Designing a helical binder for a phBC6A51-type homeodomain protein

A methionine on a long helix sits at the heart of this site, its greasy side chain set among isoleucines and leucines and flanked by glutamates and arginines. The target is a phBC6A51-type homeodomain-containing protein from Kiritimatiellales, and the binder is a 90-residue miniprotein that meets it with its first and third helices.

Target sequence: METGQSKKTNLTPRQERLLVELVKTPDIQAAAKAAEVGRTTVYRWLEQPEFAAELDRCRNQAMNEALCNIKSLSSKAVQVMQELLDSENHSVRRMVCKDVLRHALQLREMEEIEQRLSRIEREMEKLNPGGRS

Starting binder: SLNEEWKREMLRAQKLAFRNIMSTFAGLSQISADNPGIPSEIYRRQASRVASASNRMDFDDLDAIRRRYNALSELADILASFVADLRAAL

This is the structural model for those sequences.
């Protein structure tokens, strides 16, 4: 029970640098150059299950962090709206309400995109669990 | 300005979503390439659709949140269609 493995990765600093670059760009050549890693080594690492899994995790983490930033801004917007709804300026109150509703819609739209992409990735993995199904 | 912060964070999130889309498309393209029994027409058609939708991604206009979302949603539909085509061909 207590002997569960710690799950911080066993990746080298070079591999971690490549992961950072691969999250930034799908261009393998540009990522390899930026991380100062040979192209052959990059392809070798991409075929390792542990490296591929960590890349997927980093990619999903970056997206989740962006959504968390947006959620934080949404919470701040609600706090501002609550303060402005006590304002005697009806025009300001109306504008704030419109902004909050627009922000809520946009946040939900991006959550939908993330959910759809996650599902597609899972379905893609089912297509290639050993090179045939 | 809260609205300016919102627009910048949305642009960032939409860029990341697009990058993830293109990475997934590369993975699907590789599956198509690795399986000779899959008609190359599937890849050709889906790649054309991805290129067309990608051209509508406007990262230079901070205000284009809805337009970028529409392109991302279309790209997600294309990827789902690509998965379905590959599944049917395998």
């Amino acid at each position: 029970m207590e002997t569960g493995q710690s799950k911080k990765t066993n990746l080298t600093p070079r591999q971690e640098r490549l992961l950072v670059e691969l999250v930034k760009t799908p261009d393998i050549q540009a990522a390899a150059k930026a991380a100062e890693v040979g192209r052959t080594t990059v392809y070798r690492w991409l075929e390792q299950p542990e490296f591929a899994a960590e890349l997927d995790r980093c990619r999903n983490q970056a997206m989740n962090e962006a959504l968390c930033n947006i959620k934080s801004l949404s919470s701040k917007a609600v706090q501002v709206m609550q303060e402005l709804l006590d304002s005697e300026n009806h025009s300001v109150r109306r504008m704030v309400c419109k902004d909050v509703l627009r922000h809520a819609l946009q946040l939900r739209e991006m959550e939908e995109i993330e959910q759809r992409l996650s599902r597609i990735e899972r379905e893609m993995e089912k297509l290639n669990p050993g090179g045939r199904s | 300005s809260l609205n300016e912060e919102w627009k910048r964070e949305m642009l960032r999130a939409q860029k990341l979503a697009f990058r993830n889309i293109m990475s997934t498309f590369a993975g699907l393209s590789q599956i198509s390439a690795d399986n000779p029994g899959i008609p190359s027409e599937i890849y050709r058609r889906q790649a054309s659709r991805v290129a067309s939708a990608s051209n509508r991604m406007d990262f230079d206009d901070l205000d284009a949140i809805r337009r970028r979302y529409n392109a991302l949603s279309e790209l997600a539909d294309i990827l789902a269609s690509f998965v379905a085509d590959l599944r049917a061909a395998l």

The methionine is the target's M110. The structures and binding effects described here are model predictions, and experiments could tell a different story. Each variant is made from the working design, the best so far, and compared with it. Edits always refer to binder residues.

Y69M is predicted to be binding-neutral. On the binder's third helix, Y69 lies against the target's E109 and I113 and hydrogen-bonds to E112. Methionine gives up that bond but keeps the packing and reaches M110, apparently an even trade. The tyrosine stays.

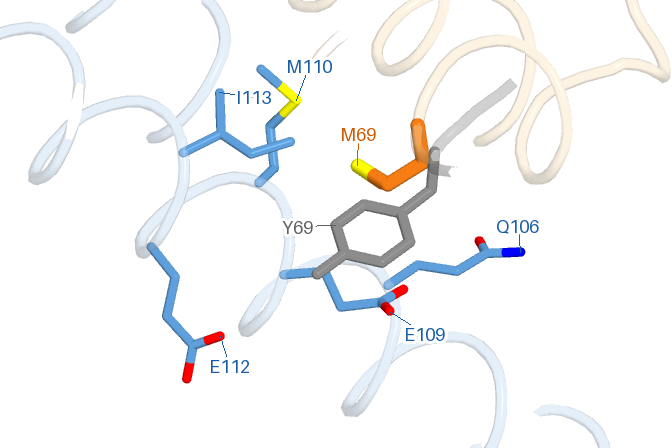
Y69M beside the target's Q106, E109, M110, E112 and I113, with the old side chain gray, the new one orange and target residues blue. The close-ups each come from a single predicted structure, whose polar contacts are dashed; the discussion ignores those that don't recur across predictions.

Set against the working design, E5D+M22H shows far weaker predicted binding. In the first helix, E5 rests on the target's L73, while M22 has no regular partner. The variant finds no reliable placement, and the old contacts neither explain this nor say which edit is responsible.

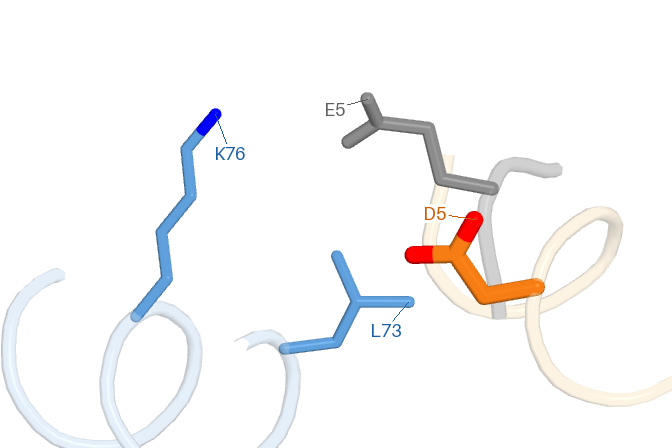
E5D near the target's L73 and K76, with the variant laid onto the earlier pose.

N35H versus the working design is a tie in the model. Neither asparagine nor histidine at this loop position engages the target consistently, so there is presumably little to gain or lose. The edit is not kept.

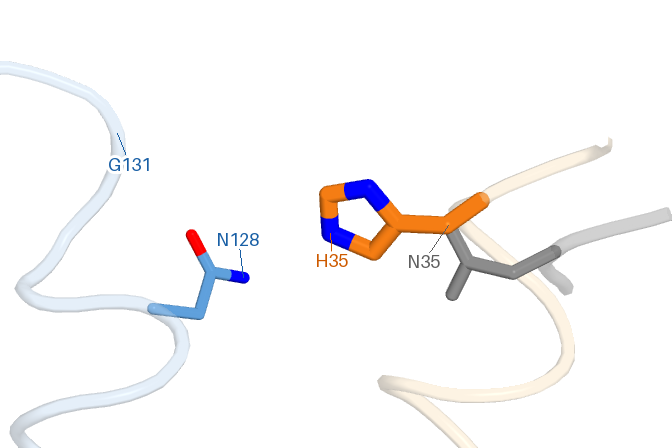
N35H with the target's N128 and G131.

I21T+A76K likely loses on binding, and by a wide margin. The binder's I21 leans on the target's L117, and A76, on the third helix, grazes R116, L117 and I120. No dependable pose emerges. Threonine would shrink the hydrophobic contact, and lysine would bring positive charge near an arginine and a greasy patch; either could be the trouble.

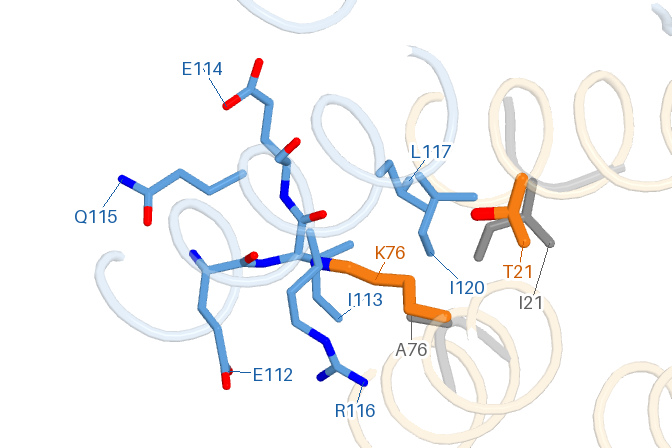
I21T+A76K by the target's E112 through L117 and I120, with the variant laid onto the earlier pose.

L16F+L86W is a large predicted loss for binding. L16, in the first helix, sits against the target's A62 and M63, and L86, late in the third, against L127. With both enlarged to aromatics, the model cannot place the binder with confidence. Crowding is plausible, though we cannot say where.

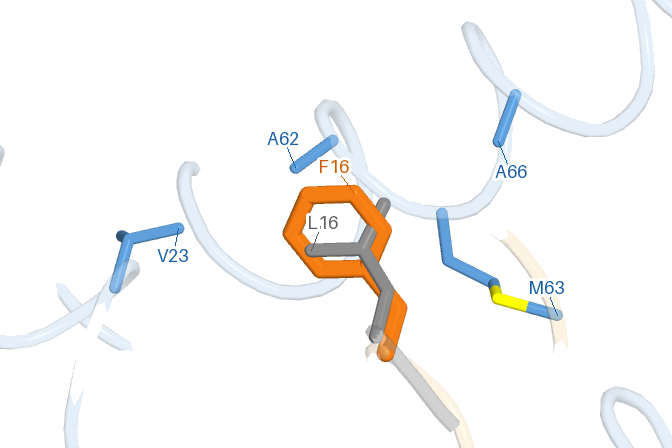
L16F near the target's V23, A62, M63 and A66, with the variant laid onto the earlier pose.

The W6S variant's computed binding is far inferior to the working design's. Early in the first helix, W6 spreads its ring across the target's I70, L73, S74 and H103 and hydrogen-bonds to Q106. Serine cannot cover that surface, and the pose becomes uncertain. This single edit marks the tryptophan as a likely anchor.

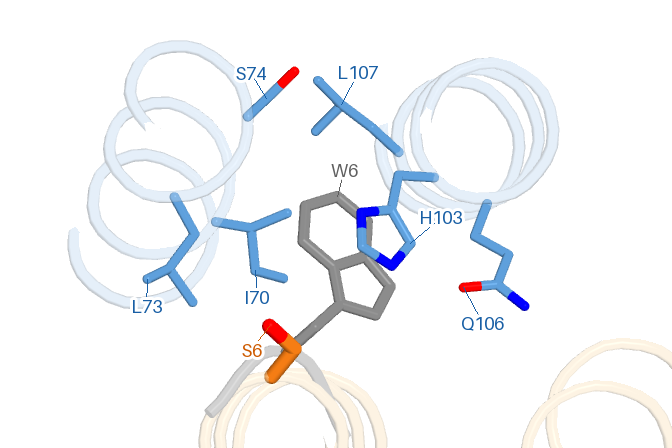
W6S among the target's I70, L73, S74, H103, Q106 and L107, with the variant laid onto the earlier pose.

Between E9W+N20Q+A76V and the working design, predicted binding is a draw. W9 loses the glutamate's hydrogen bond to the target's N69, keeps its packing on N69 and L73, and adds I70. Q20 bonds to the target's N60 and settles against L117, while V76 meets I113 and R116; both positions made only glancing contact before. Meanwhile the binder's L72 comes off I113. The changes may cancel, and none is kept.

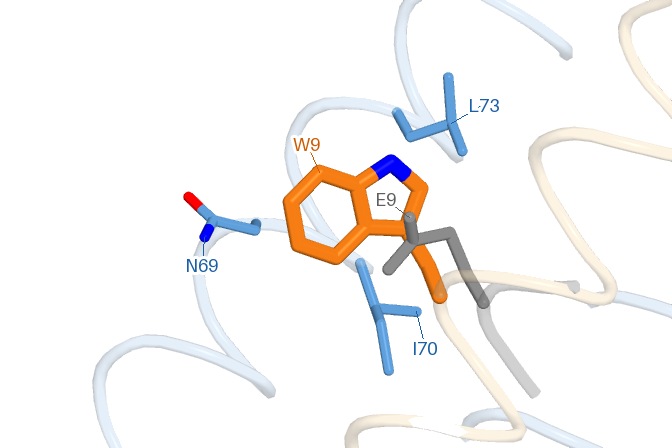
E9W against the target's N69, I70 and L73.

M22L+A71L likely ties on binding. These positions, on the first and third helices, have no lasting contact with the target before or after, which fits the result. The working design stands.

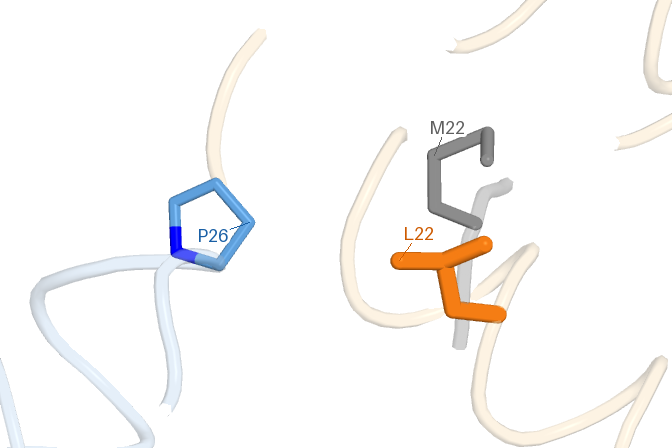
M22L with the target's P26.

E5N+Y69M is neutral for predicted binding. Asparagine only brushes the target's L73, where the longer glutamate packed, and M69 again swaps the E112 bond for contact with M110. Since Y69M alone also ties, position 5 seems not to need its glutamate. Neither edit goes forward.

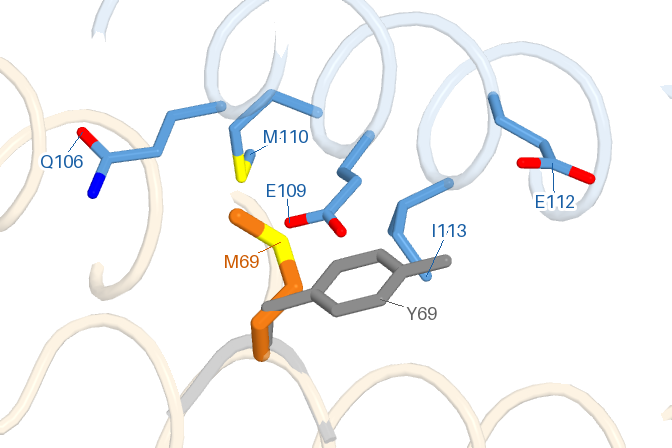
Y69M alongside the target's Q106, E109, M110, E112 and I113.

The R12P variant is indistinguishable from the working design in modelled binding. R12 just skims the target's N69, and proline makes no regular contact. Proline normally strains a helix, so this tolerance within the first helix is surprising, but little contact is at stake. Arginine stays.

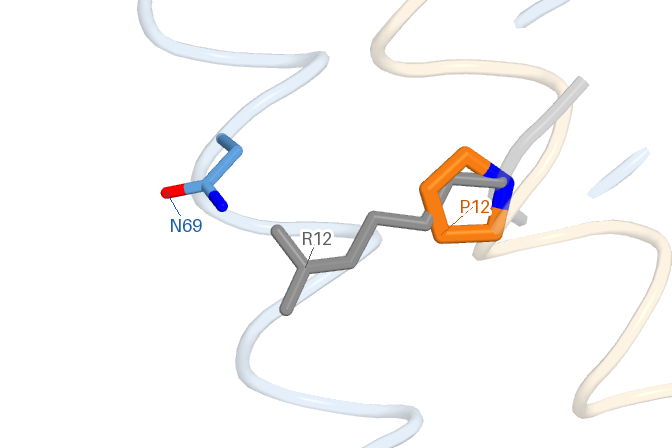
R12P near the target's N69.

In T24F versus the working design, the predicted advantage goes heavily to the working design. T24, on the first helix, tucks against the target's M124. With phenylalanine there is no trustworthy pose, which suggests too little room for a ring.

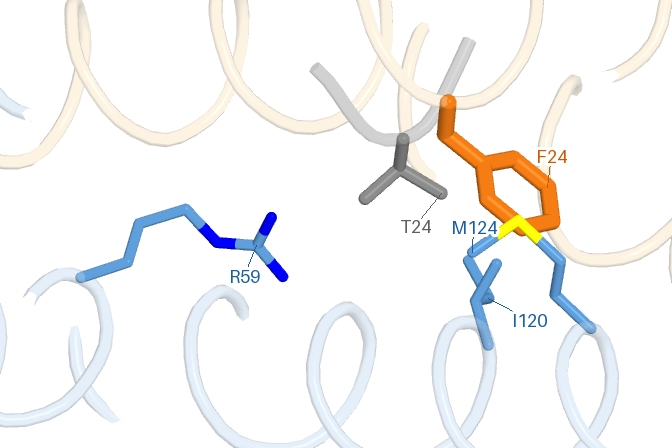
T24F near the target's R59, I120 and M124, with the variant laid onto the earlier pose.

T24P likely wins on binding. Proline is compact like threonine and keeps the contact with the target's M124, which the binder's V83 now also reaches. However, the binder's L90 leaves L127, and its R87 approaches the like-charged K126. A subtle repacking may help, but the contacts give no clear reason. This becomes the working design.

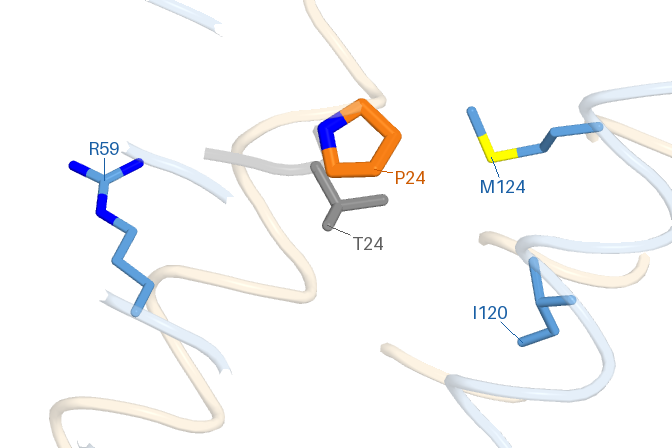
T24P beside the target's R59, I120 and M124.

Y69K is a predicted loss for binding. Lysine keeps the tyrosine's packing on the target's E109 and I113 and replaces the E112 hydrogen bond with a salt bridge to E109; farther off, the binder's N3 loses its bond to D99. Methionine dropped the E112 bond without cost, so the likelier problem is a charge in a partly hydrophobic spot.

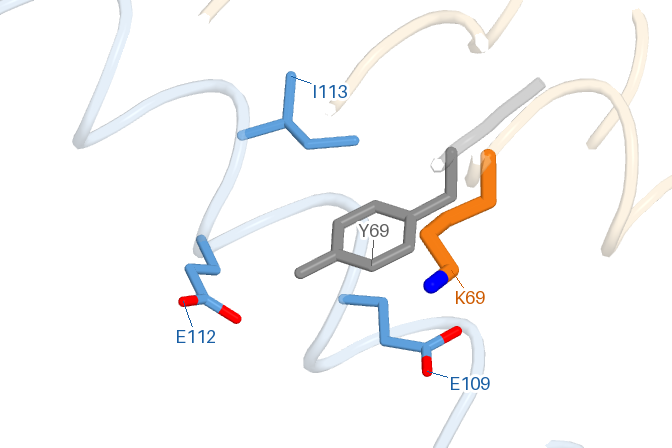
Y69K with the target's E109, E112 and I113.

Compared with the working design, L79H is expected to bind less well. L79, on the third helix, lies against the target's I120. The variant adopts a different pose, with histidine over by the target's Q106 and L107. A more polar ring probably suits the I120 surface poorly, and leucine is retained.

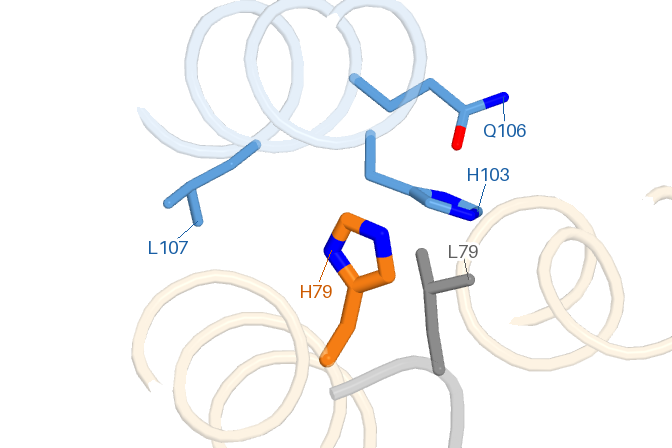
L79H near the target's H103, Q106 and L107, with the old binder laid onto the new pose.

For N3I+E5Q+L90I, the prediction strongly favors the working design. Near the binder's N terminus, N3 hydrogen-bonds to the target's D99 and H103, which an isoleucine side chain cannot do. Q5 still touches L73, and residue 90 remains marginal at L127. The binder's W6 also switches its hydrogen bond from Q106 to S74, and L2 leaves A77. N3I is the natural suspect, though it is not tested alone.

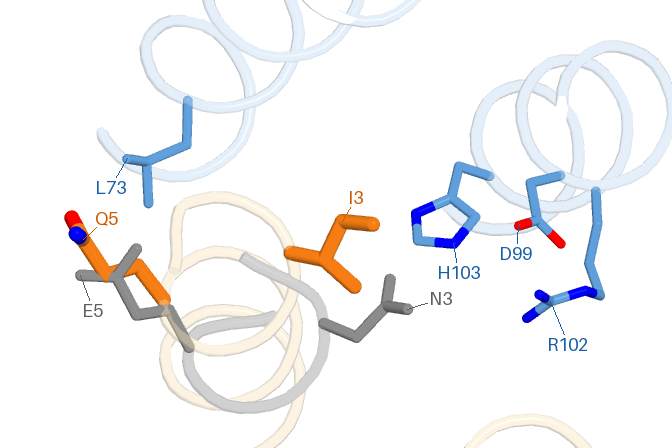
N3I+E5Q by the target's L73, D99, R102 and H103.

A17I likely loses badly on binding. The methyl of A17, midway along the first helix, sits against the target's M63. With isoleucine the binder has no convincing placement, probably because a branched side chain holds the helices apart.

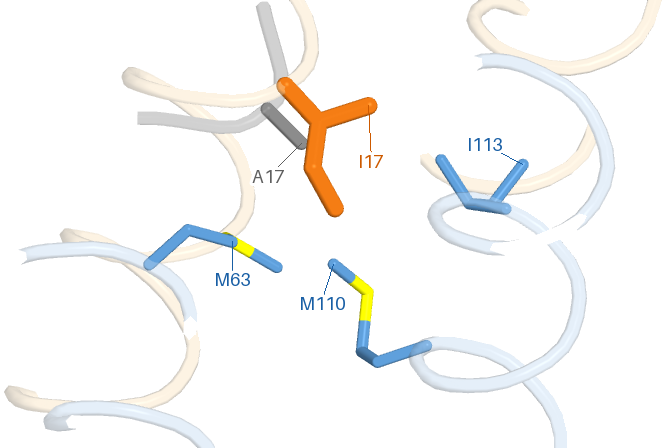
A17I near the target's M63, M110 and I113, with the variant laid onto the earlier pose.

S23D+R66Q+Y69M is a predicted gain for binding. Where S23 only grazed the target's R59, aspartate forms a salt bridge. Q66 hydrogen-bonds to the target's E109, whereas R66 had no consistent partner. M69 gives up the E112 bond and nestles among Q106, E109, M110 and I113. Its earlier ties hint that the new polar pairs matter, but the credit belongs to the set, and all three edits enter the working design.

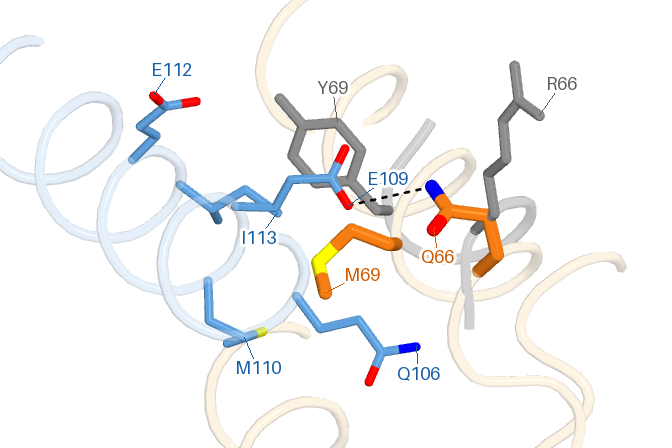
R66Q+Y69M with the target's Q106, E109, M110, E112 and I113.

The A76L variant matches the new working design in computed binding. Alanine makes only light contact with the target's R116 and I120, while leucine presses on both and on I113 and L117. There seems to be room here but no reward for filling it, so alanine stays.

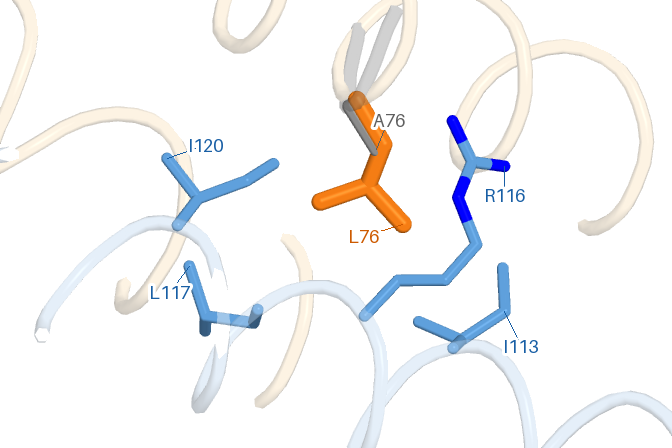
A76L against the target's I113, R116, L117 and I120.

In M22L+P24T versus the working design, the predicted advantage goes to the variant. L22, like the methionine, has no stable target contact, and the restored threonine meets M124 as proline did. The binder's N20 gains a hydrogen bond to the target's E121, I31 reaches N128, L90 returns to L127, and R87 moves away from K126, though V83 leaves M124. Because proline won earlier, the preference at position 24 may depend on neighboring residues; the two edits cannot be separated. Both are kept.

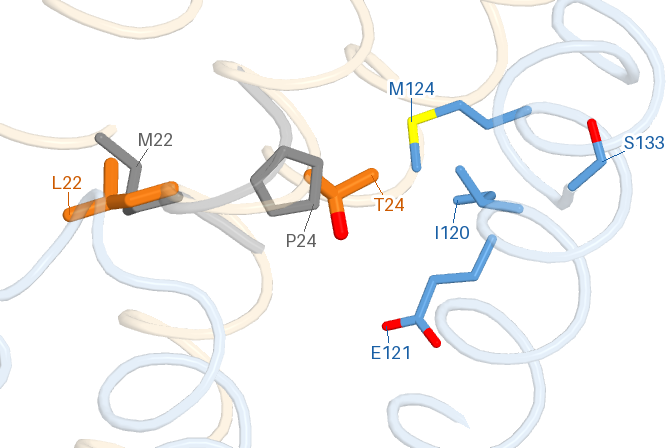
M22L+P24T with the target's I120, E121, M124 and S133.

That variant is the best overall. It differs from the start by M22L+S23D+R66Q+Y69M and is predicted to bind far better, with a confidently modelled interface.

Final binder: SLNEEWKREMLRAQKLAFRNILDTFAGLSQISADNPGIPSEIYRRQASRVASASNRMDFDDLDAIQRRMNALSELADILASFVADLRAAL

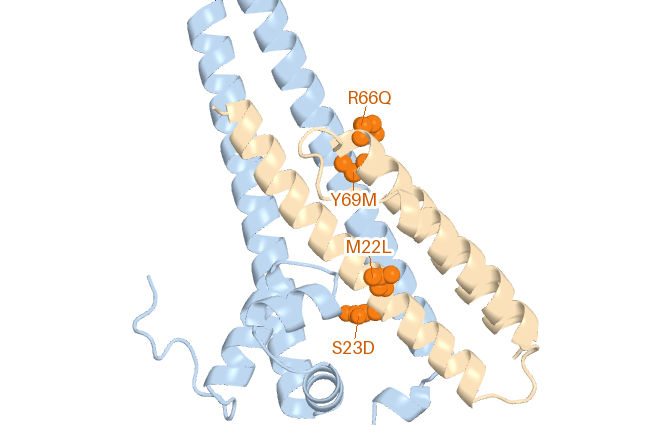
The final complex, with the target pale blue, the binder pale orange and side chains that differ from the start as orange spheres.

The predictions favor a binder that follows the target's hydrophobic surface with carefully sized side chains. They favor tryptophan at binder position 6, against the target's I70, L73 and H103, and leucine at 79, against I120. Position 17 wants to stay small beside M63, and position 24 compact beside M124, with threonine or proline. Position 69 takes an uncharged methionine or tyrosine near I113. The binder's L16, I21 and L86 are worth preserving, although they were changed only in combinations.

Around that core, the best design pairs binder N3 with the target's D99 and H103, D23 with R59, and Q66 with E109, and keeps salt bridges from D77 to R116 and R87 to E123. The predictions argue against stripping away the tryptophan, adding bulk at 17 or 24, and placing lysine at 69 or histidine at 79. Extra hydrophobic contact alone, as at 76, brings no predicted benefit.